Scientist: How does a binder grip a surface where prolines and greasy side chains lie among aspartates and lysines? It has to cover the nonpolar parts without leaving buried charges unpartnered. That is the problem at this site on a Bet v I/Major latex protein domain-containing protein from Stephania.

The target sequence is: MAQLSRQHVLEVESEIKCPADAFYDLLKNKIIDTPILFPEIYKSSKVLQGDGKSLGSVMHWVYVIDAKSDQYLEVKGKLTEADDEKRSLTYTAVGGDVLKTHKSFAARVSVTPKSKGSSIVKWSIIYEKLNEDDPNPLPYCDIFAGITSKYDAHFHNNHQVIN

The starting nanobody is: QLQLQESGPGLVKPSETLSLTCTVSGGSISSSADVWGWIRQPPGKGLEWIGDIIYSGITSYNPSLENRVTISVDTSKNQFSLKLSSVTAADTAVYYCARARYLSYYASGYDVRGQGTLVTVSS

Colleague: Every structure and outcome here is computed rather than measured. Numbering runs sequentially along each chain, with no antibody scheme.

At the start, the binder's CDR1 hydrogen-bonds to target D66 and K68, and CDR2 covers target L138, C141 and D142. In CDR3, Y102 lies against target I65, P135, P137, P139 and Y140, while Y105 meets target L73 and D97.

Scientist: Is binding up, down or flat after D52→I?

Colleague: Far down, by prediction. Binder D52 in CDR2 only grazes target N136 and L138, yet with isoleucine the nanobody cannot be placed reliably. Such faint contacts don't explain so large a loss.

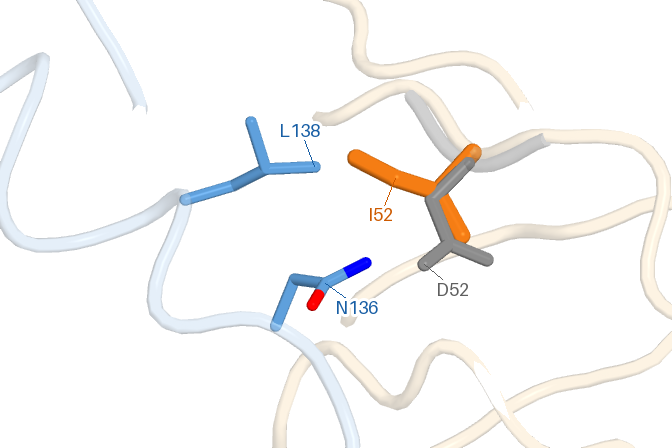
D52→I is overlaid on the earlier pose, with the old side chain gray, the new one orange, and target N136 and L138 blue. Here and below, any dashes link polar atoms that lie close in one sampled model; the text counts only contacts that most of the models share.

Scientist: Will S60→R let the binder engage the target more strongly?

Colleague: No, it is predicted to engage far less strongly. This CDR2 serine rests against target L138, and the arginine variant finds no convincing pose. A long, charged side chain may not fit beside that leucine.

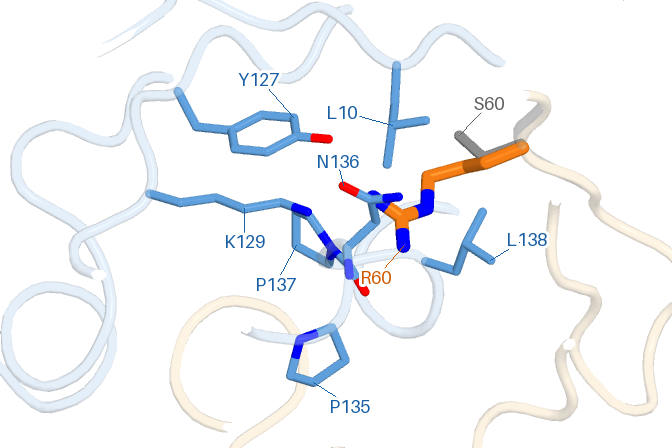
S60→R is overlaid on the earlier pose near target L10, K129, N136 and L138.

Scientist: What does Y105→H + Y106→W do to affinity?

Colleague: It leaves predicted affinity about the same, so the starting design stays. In CDR3, position 105 gives up target L73 and D97 and just brushes T101. Tryptophan at 106 reaches target K100, where tyrosine had no steady partner, and binder S60 gains a hydrogen bond to target N136. The gains and losses may cancel.

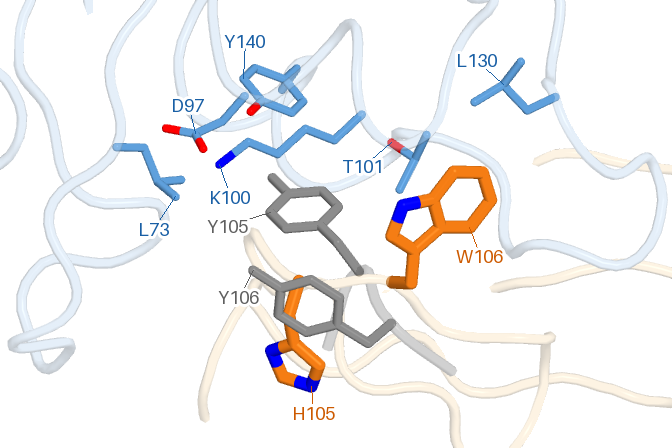
Y105→H + Y106→W is shown with target L73, D97, K100 and T101.

Scientist: Could S30→Y boost binding?

Colleague: No, it is expected to reduce binding sharply. Binder S30 in CDR1 has a backbone hydrogen bond with target K68, and with tyrosine no dependable pose emerges. The ring might disturb how the loop sits.

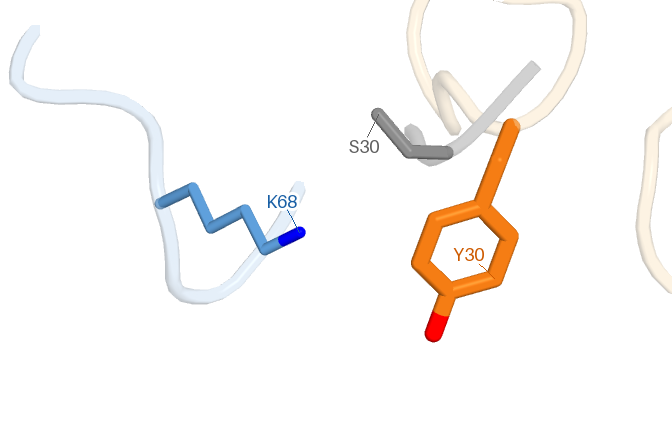
S30→Y is shown beside target K68.

Scientist: What is the impact of G109→R on binding strength?

Colleague: Predicted strength increases, making this the best design so far. The CDR3 glycine's backbone hydrogen bond to the backbone of target D133 disappears, and arginine finds no steady partner, though binder S60 gains a hydrogen bond to target N136. Positive charge may suit the neighbourhood of target D133 and D134, but the contacts don't establish that.

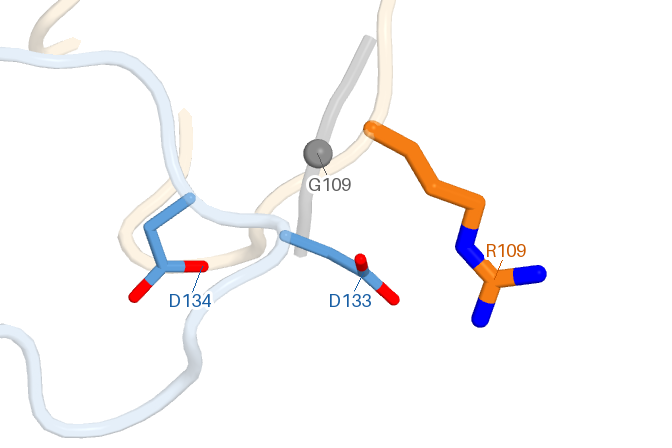
G109→R is shown with target D133 and D134.

Scientist: With R109 carried forward, is binding up, down or flat after I54→N?

Colleague: Down, as modelled. The CDR2 isoleucine lies against target L138 and D142. Asparagine keeps the first contact and hydrogen-bonds to the aspartate, but binder S60, Y102 and L103 lose their packing against target L138, P135 and I65, respectively. The new bond apparently doesn't repay the looser fit.

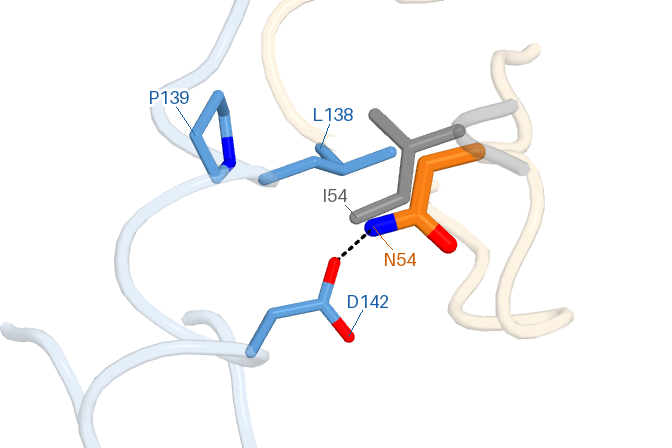
I54→N is shown with target L138, P139 and D142.

Scientist: Will S32→A make the binder hold more strongly?

Colleague: No, far less strongly in the prediction. Binder S32 in CDR1 has a backbone hydrogen bond with target D66 and leans on D142. Alanine merely touches target D66, and binder Y102 and L103 lose contact with target P135 and I65. A hydroxyl probably suits this spot between two carboxylates better than a methyl does.

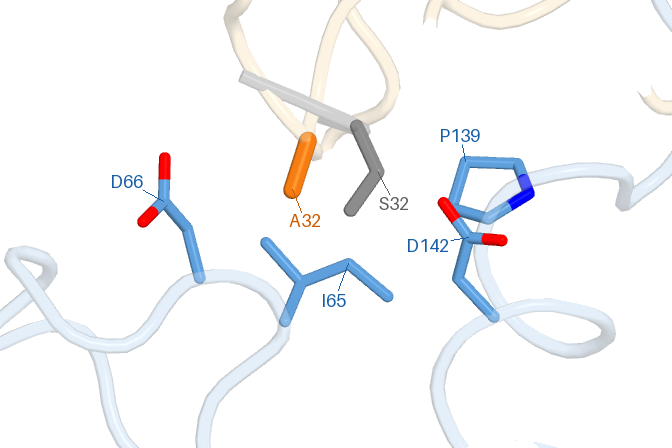
S32→A is shown with target I65, D66, P139 and D142.

Scientist: What does S60→G + S108→T do to affinity?

Colleague: It reduces computed affinity. Glycine at 60 loses the hydrogen bond to target N136 and the close fit against L138, while CDR3 position 108 moves from target D134 to T101. Binder D52 gains hydrogen bonds to target N136, and binder V35 meets target P135, evidently without compensating. Neither edit can be blamed alone.

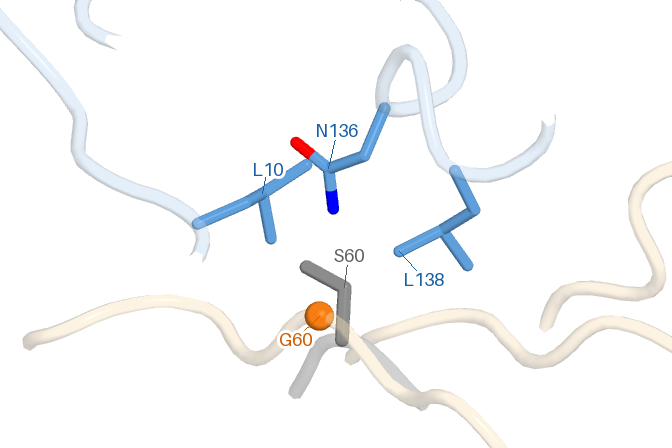
S60→G is shown with target L10, N136 and L138.

Scientist: Could Y105→K boost binding?

Colleague: Yes, it is predicted to, and this becomes the best design so far. In the R109 design, binder Y105 has no steady contact, whereas lysine lies along target Q71, L73 and D97, although binder L103 lets go of target I65. A flexible hydrocarbon stem with a positive tip plausibly suits a leucine beside an aspartate.

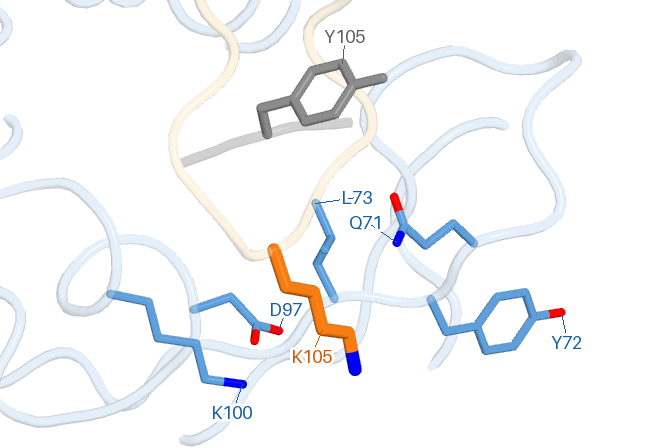
Y105→K is shown near target Q71, L73 and D97, with the old binder overlaid on the new pose.

Scientist: Keeping K105, how does S104→T affect binding strength?

Colleague: Modelled strength is essentially unaffected, so serine stays. Threonine reaches target L73 and D97, where the CDR3 serine has no lasting contact. Extra contact need not mean a better design.

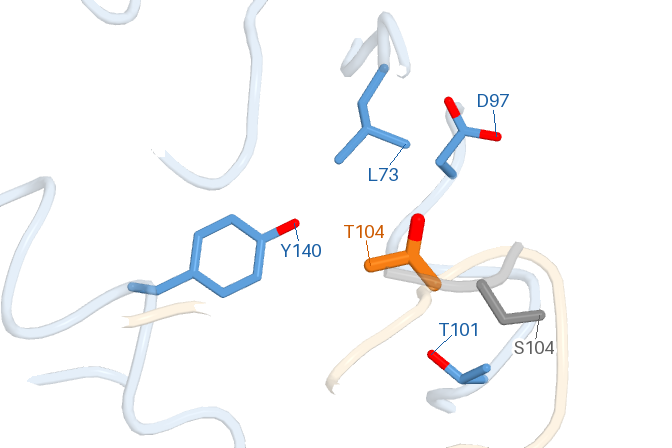
S104→T is shown near target L73, D97 and T101, with the old binder overlaid on the new pose.

Scientist: And binding after I54→F: up, down or flat?

Colleague: The prediction is far down. Phenylalanine keeps target L138 and D142 and adds P139, but binder S32 loses its hydrogen bond to target D142 and binder I58 loses its packing there. Binder S32 also changes how it bonds to target D66. The larger ring may push its neighbours out of position.

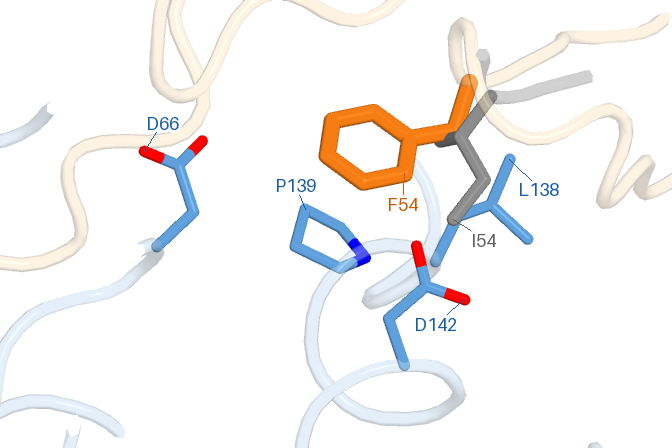
I54→F is shown with target D66, L138, P139 and D142.

Scientist: Will D52→L + I58→Y let the binder engage more strongly?

Colleague: No, predicted engagement is far weaker. Binder I58 in CDR2 sits against target C141 and D142, and binder D52 skims target P135, N136 and L138. The variant has no trustworthy pose, and this round cannot separate the edits.

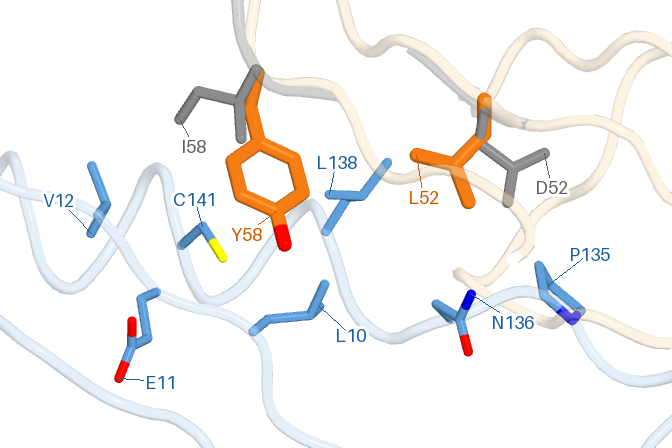
D52→L + I58→Y is overlaid on the earlier pose near target V12, N136, L138 and C141.

Scientist: What does D52→W do to affinity?

Colleague: It greatly reduces expected affinity. Again, the aspartate's light contacts give way to an uncertain pose. Every replacement tried here is larger and more hydrophobic, so the aspartate's size or polarity may help shape the binding face.

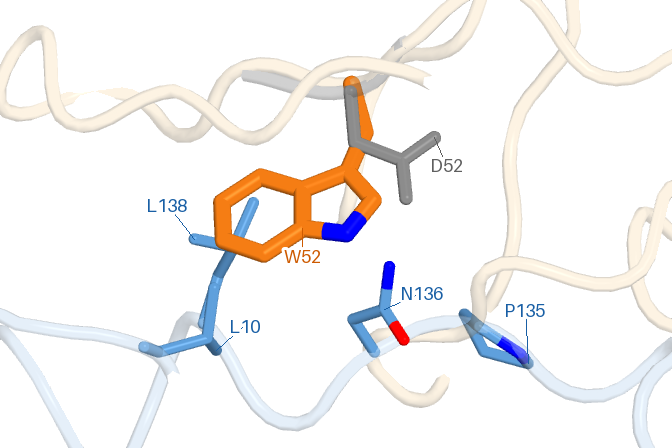
D52→W is overlaid on the earlier pose near target L10, P135, N136 and L138.

Scientist: Could K105→P boost binding?

Colleague: No, predicted binding falls. Proline keeps target L73 and touches K100, but abandons Q71 and D97. Binder S32 gains a hydrogen bond to target D66 and loses one to D142, which binder I58 also leaves. Both the lost charge and a stiffer backbone could contribute.

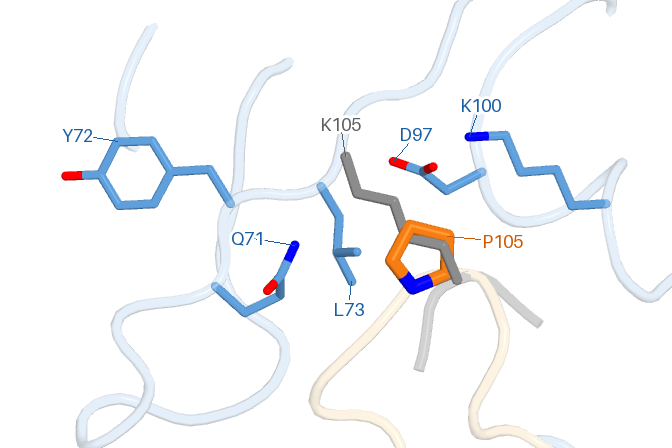
K105→P is shown with target Q71, L73, D97 and K100.

Scientist: What is the impact of S30→R?

Colleague: Computed binding strength decreases. The serine now only brushes target K68, and arginine holds nothing steadily. Binder S32 loses its hydrogen bonds with target D66 and D142. As with tyrosine, a large side chain here may unsettle CDR1.

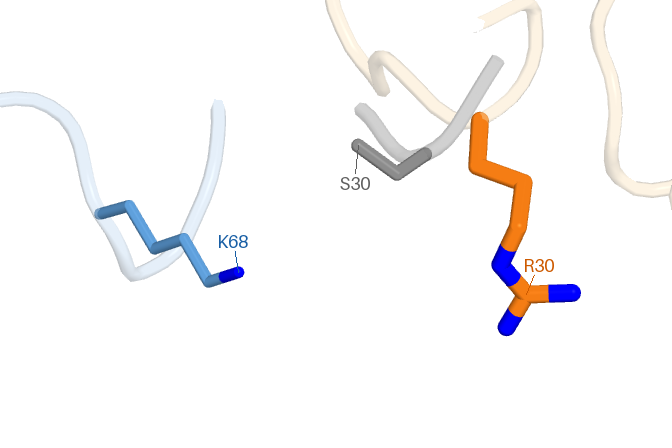
S30→R is shown beside target K68.

Scientist: Is binding up, down or flat after Y102→F + L103→G?

Colleague: Up, by prediction, and both edits join the best design so far. The ring at 102 keeps target I65, P137 and P139, and trades Y140 for P135. Position 103 makes only glancing contacts either way. Binder K105 exchanges its packing on target L73 and D97 for a salt bridge with D97, while binder V35 and I54 gain target L138 and P139, respectively. Phenylalanine may suit the nonpolar prolines, and glycine may let CDR3 resettle, but neither is tested alone.

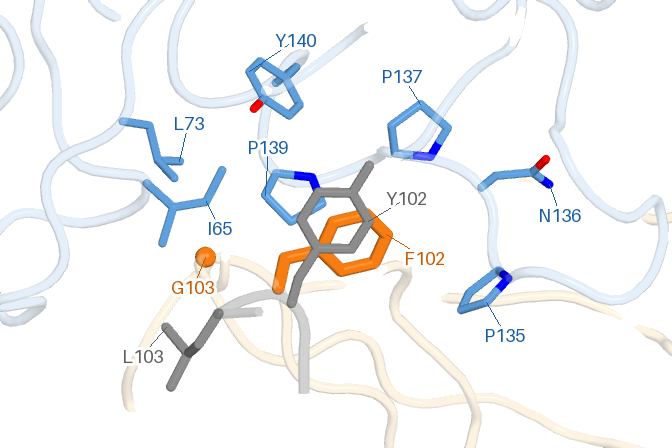
Y102→F + L103→G is shown with target I65, L73, P135, P137 and P139.

Scientist: Will K105→Y let that design engage more strongly?

Colleague: No, less strongly as modelled, so lysine stays. Despite the like charge of nearby target K100, lysine pairs with target D97 and hydrogen-bonds to the backbone of target Y72. Tyrosine makes no steady contact, which suggests that the charged tip matters.

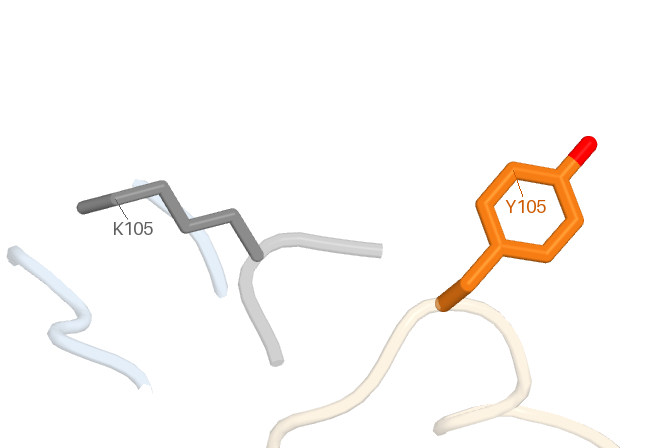
K105→Y is shown with the old binder overlaid on the new pose and no target residue near enough to draw.

Scientist: Which design is best overall?

Colleague: The one carrying Y102→F + L103→G + Y105→K + G109→R. It is predicted to bind far better than the start, with a confidently modelled interface.

Its sequence is: QLQLQESGPGLVKPSETLSLTCTVSGGSISSSADVWGWIRQPPGKGLEWIGDIIYSGITSYNPSLENRVTISVDTSKNQFSLKLSSVTAADTAVYYCARARFGSKYASRYDVRGQGTLVTVSS

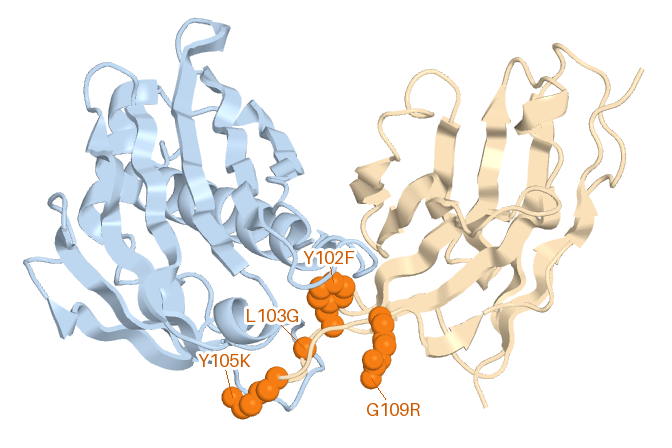
The final complex shows the target in pale blue, the binder in pale orange and the changed side chains as orange spheres.

Scientist: So what does this target want from a binder?

Colleague: The predictions favor nonpolar cover for the target's stretch from P135 to P139, supplied by binder V35, I54, A100 and the rings of F102 and Y110, with binder I58 against target C141. Small hydroxyl side chains serve the polar residues: binder S31 bonds to target D66, binder S32 and S56 to target D142, and binder S60 to target N136. In CDR3, they favor lysine at 105 facing target D97, phenylalanine at 102 together with glycine at 103, and arginine at 109, whose role is unclear.

On the binder, they argue against bulk at 30, arginine at 60, removing the hydroxyl at 32, hydrophobic replacements for D52, and proline or tyrosine at 105. At 54, they prefer a medium aliphatic side chain to either an amide or an aromatic ring.